# Designing a minibinder for a Lachnospiraceae HTH domain

The target is a helix-turn-helix (HTH) domain-containing protein from Lachnospiraceae, possibly represented here by just one domain.

Target sequence: MLGGITPKANKKERAKQLIYELAETNSVVKSEDIVNLAEEKGISKRTLENAKKELGIKGKRIGESWYWKLDEIVKP

Its site is rich in positive charge. Helices contribute Lys11, Lys12, Lys45, Arg46, Asn50 and Lys53, along with the acidic Glu49 and Glu54, while strands supply Arg61, Ser65 and Trp66. The binder is an 84-residue helical protein that meets this surface with helices 1, 2 and 4.

Starting binder: SKSLEEIYEELESRRFHANVALEEYLDEDEIDELVKIAAAGKGAKAEKLAKKYNPKNAKEIVQLITKVVKLEKLIEEVKKLIAQ

Computed backbone of the complex, before any changes:
Amino acid sequence: MLGGITPKANKKERAKQLIYELAETNSVVKSEDIVNLAEEKGISKRTLENAKKELGIKGKRIGESWYWKLDEIVKP
Amino acid sequence: SKSLEEIYEELESRRFHANVALEEYLDEDEIDELVKIAAAGKGAKAEKLAKKYNPKNAKEIVQLITKVVKLEKLIEEVKKLIAQ
């Protein structure tokens, strides 16, 4: 099942599900990549950033890029 | 003597809290629209739409939208400094 997201989930809940899916296989993700992926799915950068903050995700700089640390997220 | 990373996190926290306050009055699409309009320098249009969407709270909405616009600009500036 490609979605796994209920048809009536608001955009912030969809953003959280996207983050949970990425966290299954990634401990860190480049910020630009997750923003681009979210926008392809109709989720604004602002909504994604709000989901990030609600999940307690920290951003950090690695080299020239910003990354999100996904390793401590507790999935429901 | 705060680091740039600490300043970034404080600004993000303030942006987030302003957005939570906005969510008491508006849905996500309305917030996105108002922030975009205000960031483009169209404050009068943003105020008109805030009154349309939630007339009772329009003054507070405009204040919060203005705060979000300023914080988002500052956050982007700090991110550029950190990336240098």

Each variant is compared with the parent, the best design so far. Mutated positions always belong to the binder. The structures and binding effects described here may be believable, but all are computed, not measured.

## 1. Asp29→Thr, Val68→Ala, Glu72→Arg

Asp29 forms a salt bridge with target Lys11. Val68 grazes target Arg46, and Glu72 pairs with its charge.

The variant ranks far lower, with no reliable bound structure. Removing two acids and adding an arginine probably suits this positive surface poorly, though no single mutation can be blamed.

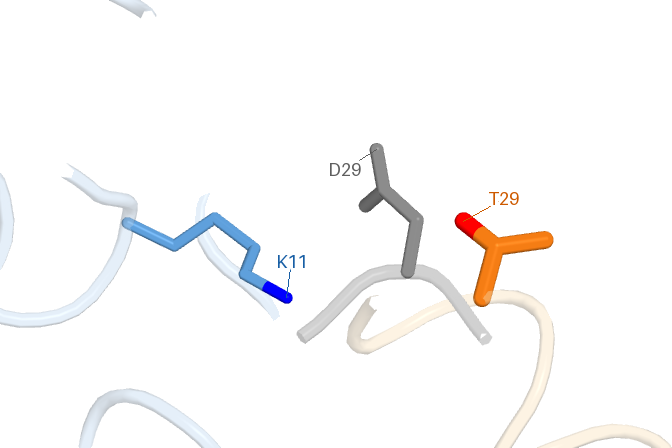
Asp29→Thr beside target Lys11, with the old side chain gray, the new one orange and target residues blue. Each close-up shows one of several predicted models, with close polar atoms joined by dashes; the description keeps to bonds found in a majority of the models.

## 2. Arg15→Trp, Glu23→Leu, Glu72→Asp

Arg15 hydrogen-bonds to target Asn50, while Glu23 and Glu72 form salt bridges with target Lys12 and Arg46, respectively.

This combination falls far below the parent, and its placement is uncertain. Putting hydrophobic side chains in place of two polar partners may be the cause.

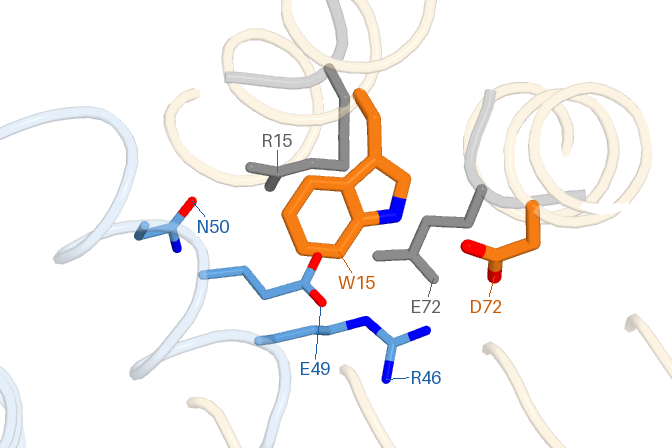
Arg15→Trp and Glu72→Asp with target Arg46, Glu49 and Asn50.

## 3. Arg15→Gly, Glu23→Asp, Glu76→Asp

Arg15, the partner of target Asn50, loses its side chain. Glu23 and Glu76, which pair with target Lys12 and Lys45, each shorten by one carbon.

The result ranks much lower and has no dependable binding mode. Charge is kept at both acids, so lost reach, the missing arginine or glycine's tendency to weaken helices could be responsible.

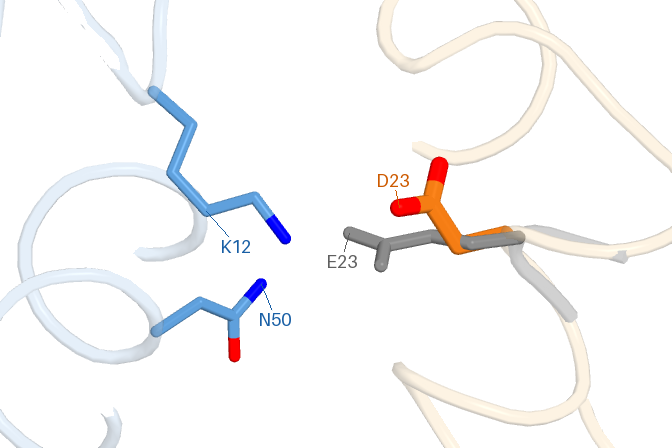
Glu23→Asp, laid onto the parent's pose, with target Lys12 and Asn50.

## 4. Ala18→Thr

Ala18, in helix 1, makes no lasting contact with the target.

The variant ranks higher and becomes the parent. Thr18 makes no lasting contact either. Elsewhere, binder Lys79 no longer lies near the like charge of target Lys45, but the contacts offer no direct explanation for the gain.

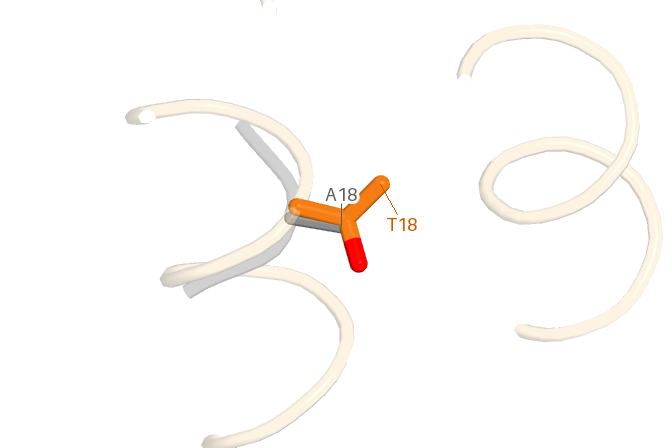
Ala18→Thr, with no target residue close enough to draw.

## 5. Glu12→Leu, Glu76→Asp, Ala83→Glu

Glu12 sits near the like-charged target Glu49, Glu76 pairs with target Lys45, and Ala83 rests against target Arg61.

The ranking drops sharply, and no trustworthy complex emerges. Any relief of repulsion at position 12 seems outweighed, perhaps because a charged side chain fits poorly at 83.

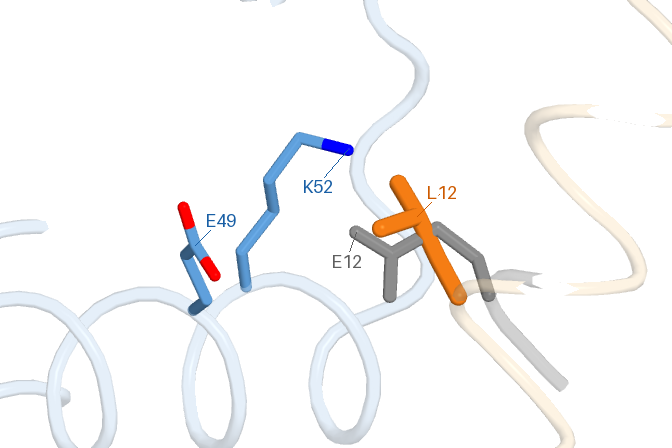
Glu12→Leu with target Glu49 and Lys52.

## 6. Glu23→Ala, Asp29→Glu, Lys79→Tyr

Glu23 pairs with target Lys12. Asp29 touches target Lys8 and pairs with Lys11, while binder Lys79 lies against target Trp66.

This variant ranks far lower, without a well-defined bound position. Alanine cannot keep the Lys12 salt bridge, which is one possible cause among the three changes.

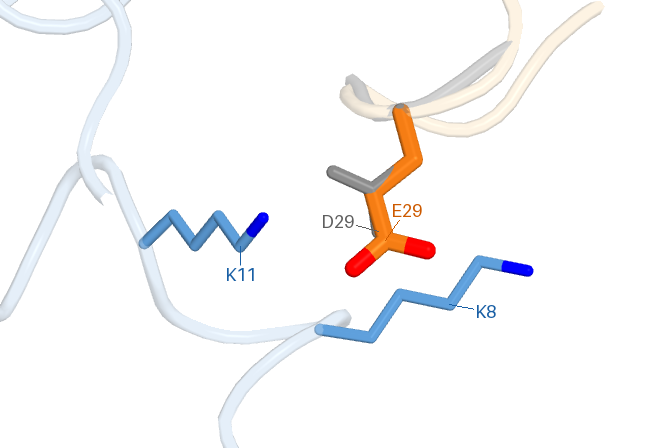
Asp29→Glu, laid onto the parent's pose, with target Lys8 and Lys11.

## 7. Ser13→Asn

Ser13, in helix 1, only brushes target Lys53.

The ranking is essentially unchanged, so the parent stays. Asn13 hydrogen-bonds to Lys53, and binder Glu9 gains a salt bridge with the same lysine. Such polar contacts may do little more than replace interactions with water.

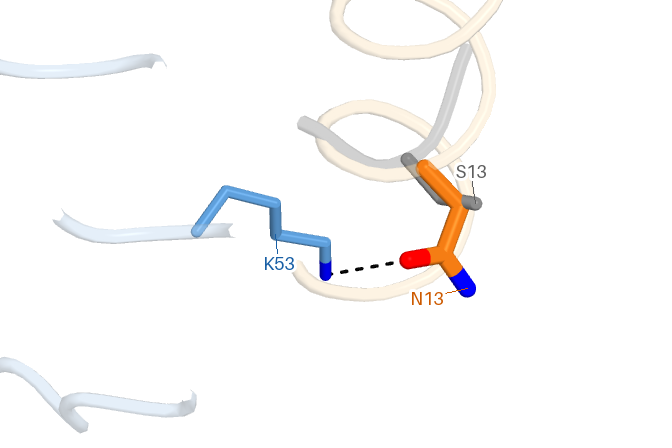
Ser13→Asn with target Lys53.

## 8. Ser13→Thr, Phe16→Met, Asp32→Trp

Ser13 skims target Lys53, and Phe16 lies across target Asn50, Lys53 and Glu54. Asp32 hydrogen-bonds to target Ser44 and pairs with Arg46.

Together the mutations rank much lower, leaving the binder's position unresolved. Losing either the broad aromatic ring or the small acid could account for this.

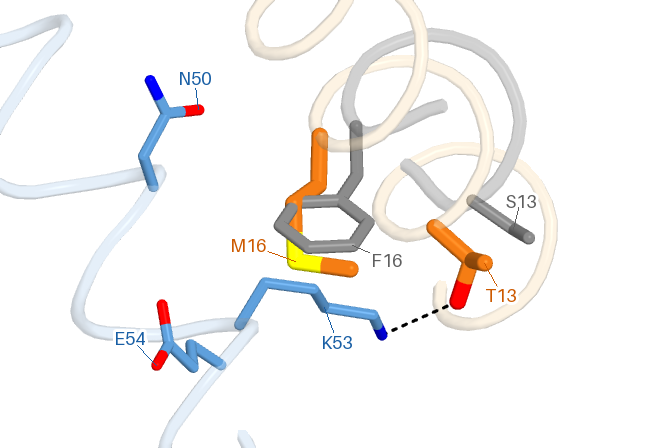
Phe16→Met and Ser13→Thr with target Asn50, Lys53 and Glu54.

## 9. Glu23→Ser

Glu23 reaches from helix 1 to form a salt bridge with target Lys12.

This mutation alone ranks far lower and yields no reliable complex. Serine is short and neutral, so the lost salt bridge is the likely cause. The earlier leucine, aspartate and alanine variants, although they carry other mutations, are consistent with a need for both charge and reach.

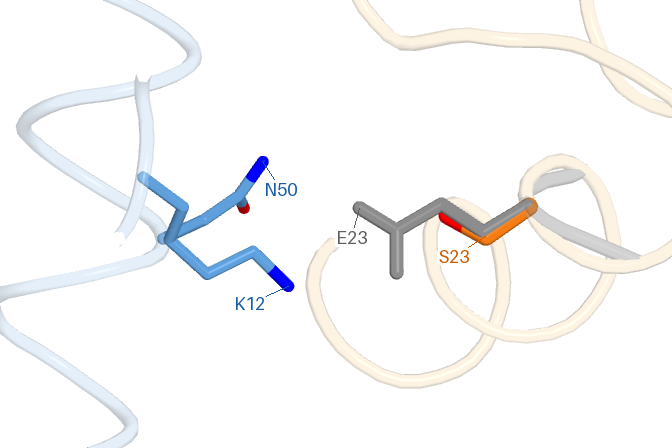
Glu23→Ser, laid onto the parent's pose, with target Lys12 and Asn50.

## 10. Asn19→Met, Val35→Ala, Glu76→Arg

Asn19 contacts target Asn50, Val35 leans on target Arg46, and Glu76 pairs with target Lys45.

The variant lands well below the parent, a large drop with no dependable placement. Arginine at 76 would face another positive charge, a plausible penalty that cannot be separated from the other changes.

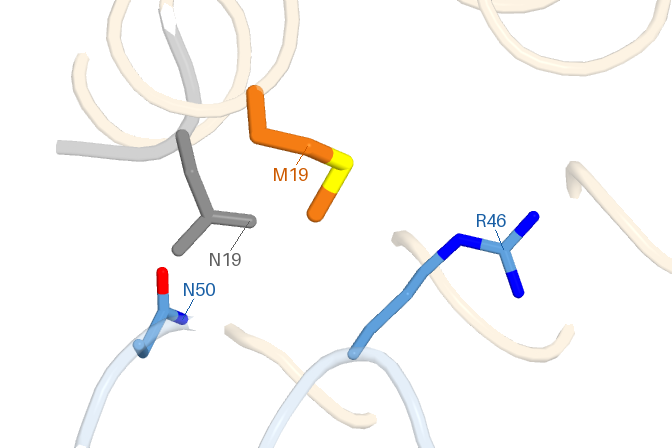
Asn19→Met with target Arg46 and Asn50.

## 11. Tyr8→Phe, Asp32→Phe, Glu76→Gln

Tyr8 rests on target Trp66. Asp32 engages target Ser44 and Arg46, and Glu76 engages target Lys45.

The set ranks far lower, and its binding mode is uncertain. Neutralizing two acids that face basic residues probably matters more than removing the tyrosine hydroxyl.

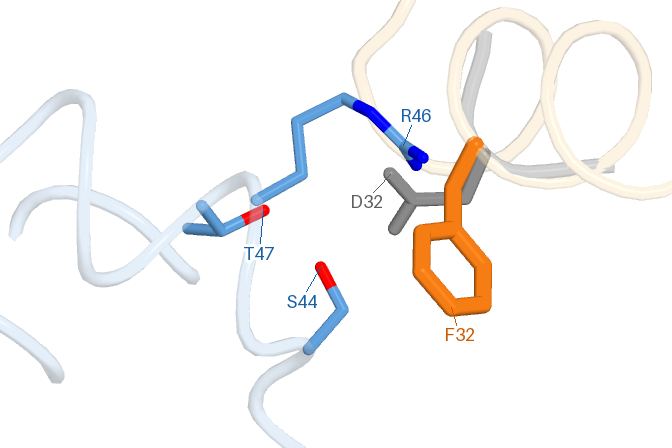
Asp32→Phe, laid onto the parent's pose, with target Ser44, Arg46 and Thr47.

## 12. Asn19→Asp, Val20→Met, Ala83→Leu

Asn19 touches target Asn50, Val20 has no persistent target contact, and Ala83 touches target Arg61.

This variant ranks far higher, and all three mutations are carried forward. Asp19 lies against target Arg46, forms a salt bridge with it and hydrogen-bonds to Asn50. Met20 reaches Asn50, and Leu83 covers target Ser65 as well as Arg61. Binder Ile82 gains a backbone hydrogen bond to Arg61, although binder Lys79 again approaches target Lys45.

Better charge matching and fuller packing probably both help, but this variant does not separate them.

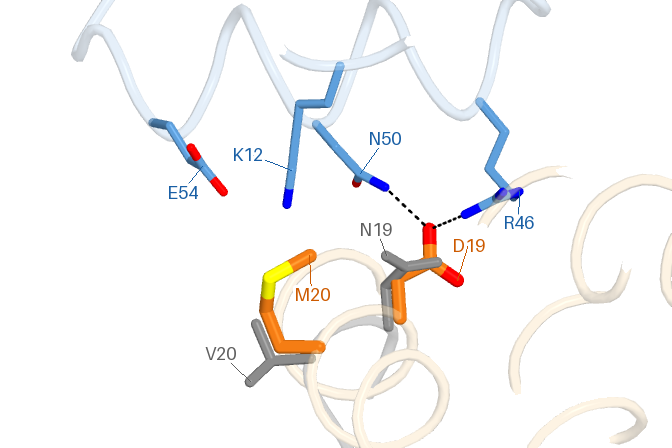
Asn19→Asp and Val20→Met with target Lys12, Arg46, Asn50 and Glu54.

## 13. Tyr8→Leu, His17→Ala, Glu72→Met

Tyr8 contacts target Trp66, and His17 has no regular partner on the target. Glu72 now only grazes target Arg46.

The ranking rises, making this the new parent. Leu8 keeps the Trp66 contact, while Ala17 and Met72 make no lasting target contacts. Elsewhere, Ser13 hydrogen-bonds to target Lys53, Lys79 gains a backbone hydrogen bond with Trp66, and Leu83 reaches target Glu64. The binder may seat better overall, and an acid at 72 appears dispensable in this background.

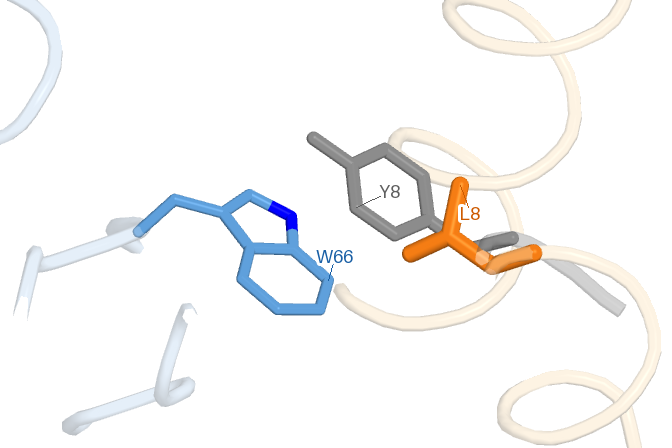
Tyr8→Leu with target Trp66.

## 14. Ile31→Tyr

Ile31, in helix 2, presses against target Arg46.

Tyrosine here ranks much lower, with no credible bound arrangement. Its larger ring probably crowds the space around Arg46, which binder Asp19 and Asp32 also engage.

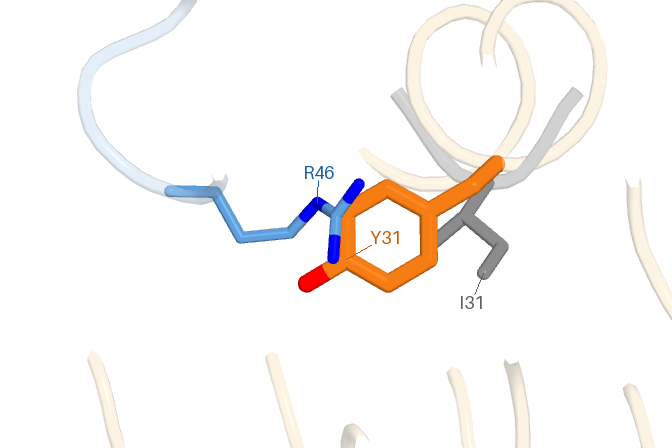
Ile31→Tyr, laid onto the parent's pose, with target Arg46.

## 15. Glu12→Asp, Ser13→Leu, Asp19→Glu

Glu12 lies near target Glu49, and Ser13 hydrogen-bonds to target Lys53. Asp19 pairs with target Arg46 and hydrogen-bonds to Asn50.

The variant ranks far lower. Asp12 gains a salt bridge with Lys53 but remains near Glu49. Leu13 touches Lys53 without a hydrogen bond, and Glu19 keeps the Arg46 salt bridge but loses the hydrogen bond to Asn50. These lost bonds may outweigh the new charge pair.

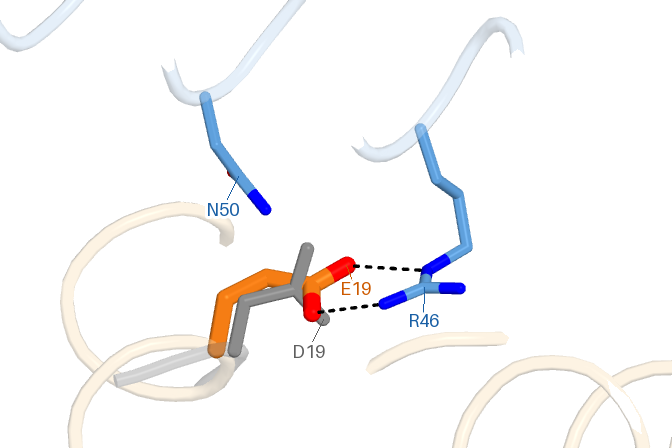
Asp19→Glu with target Arg46 and Asn50.

## 16. Glu76→Asp

Glu76, in helix 4, forms a salt bridge with target Lys45.

The variant ranks about level with the parent, which is retained. Asp76 preserves the salt bridge, so either length of acid seems to serve. This hints that other mutations drove the losses in variants 3 and 5, though their parents differ.

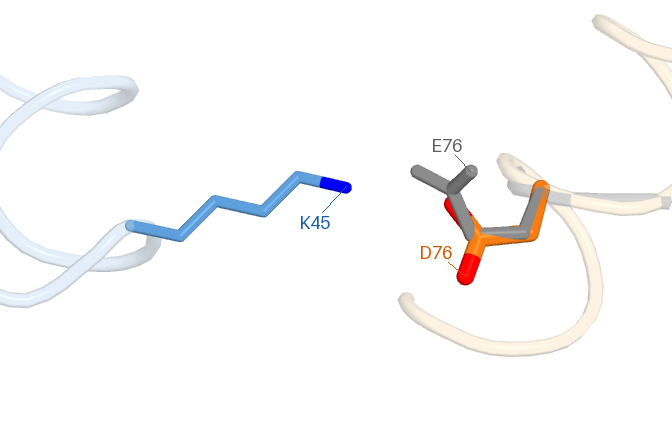
Glu76→Asp with target Lys45.

## 17. Leu83→Ala

Leu83, at the end of helix 4, nestles against target Arg61, Glu64, Ser65 and Trp66.

Restoring alanine ranks far lower, and the binder can no longer be placed reliably. Alanine is presumably too small to cover this patch. The isolated change supports a role for Leu83 in the gain of variant 12.

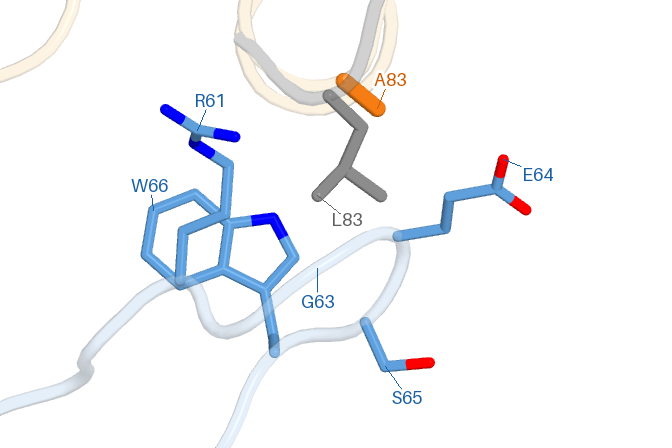
Leu83→Ala, laid onto the parent's pose, with target Arg61, Gly63, Glu64, Ser65 and Trp66.

## 18. Glu12→Tyr, Met20→Asn, Ile82→Ala

Glu12 is near target Glu49, Met20 lightly touches target Lys12, Asn50 and Glu54, and Ile82 rests on target Trp66.

The ranking falls steeply, and the binder adopts a different pose. Tyr12 and Ala82 have no lasting target contacts, while Asn20 brushes target Lys58 and Gly59. Reduced packing on Trp66 may contribute to the shift.

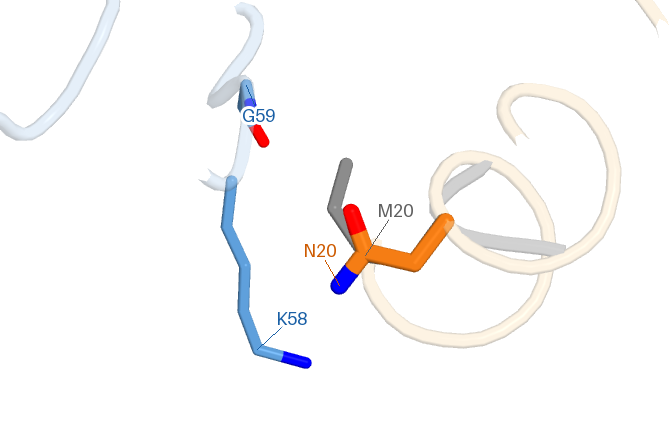
Met20→Asn, with the parent laid onto the new pose, beside target Lys58 and Gly59.

## What this target wants from a binder

The best design is variant 13, which ranks far higher than the start and has a confidently predicted interface. It carries Tyr8→Leu, His17→Ala, Ala18→Thr, Asn19→Asp, Val20→Met, Glu72→Met and Ala83→Leu.

Final binder: SKSLEEILEELESRRFATDMALEEYLDEDEIDELVKIAAAGKGAKAEKLAKKYNPKNAKEIVQLITKVVKLMKLIEEVKKLILQ

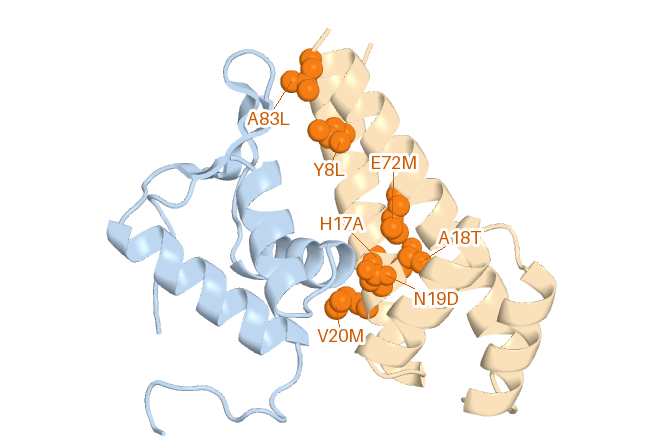
The final complex, with the target pale blue, the binder pale orange and side chains that differ from the start as orange spheres.

The predictions favor acids facing the target's basic residues. Binder Glu23 pairs with Lys12, Asp29 with Lys11, Asp19 and Asp32 with Arg46, and either acid at 76 with Lys45. Binder Glu28 also hydrogen-bonds to the backbone of Lys11 and Lys12. Among these acids, Glu23 has the clearest individual support.

They also favor well-fitted hydrophobic side chains: Leu83 against the target's Arg61–Trp66 segment, Leu8 and Ile82 on Trp66, and Ile31 beside Arg46. Around target Asn50 and Lys53, the best design keeps the ring of Phe16 and the hydrogen bonds of Ser13, Arg15 and Asp19.

The predictions argue most directly against serine at 23, tyrosine at 31 and a return to alanine at 83. Evidence from combined mutations also cautions against aromatics at 32, a positive charge at 76 and lengthening Asp19.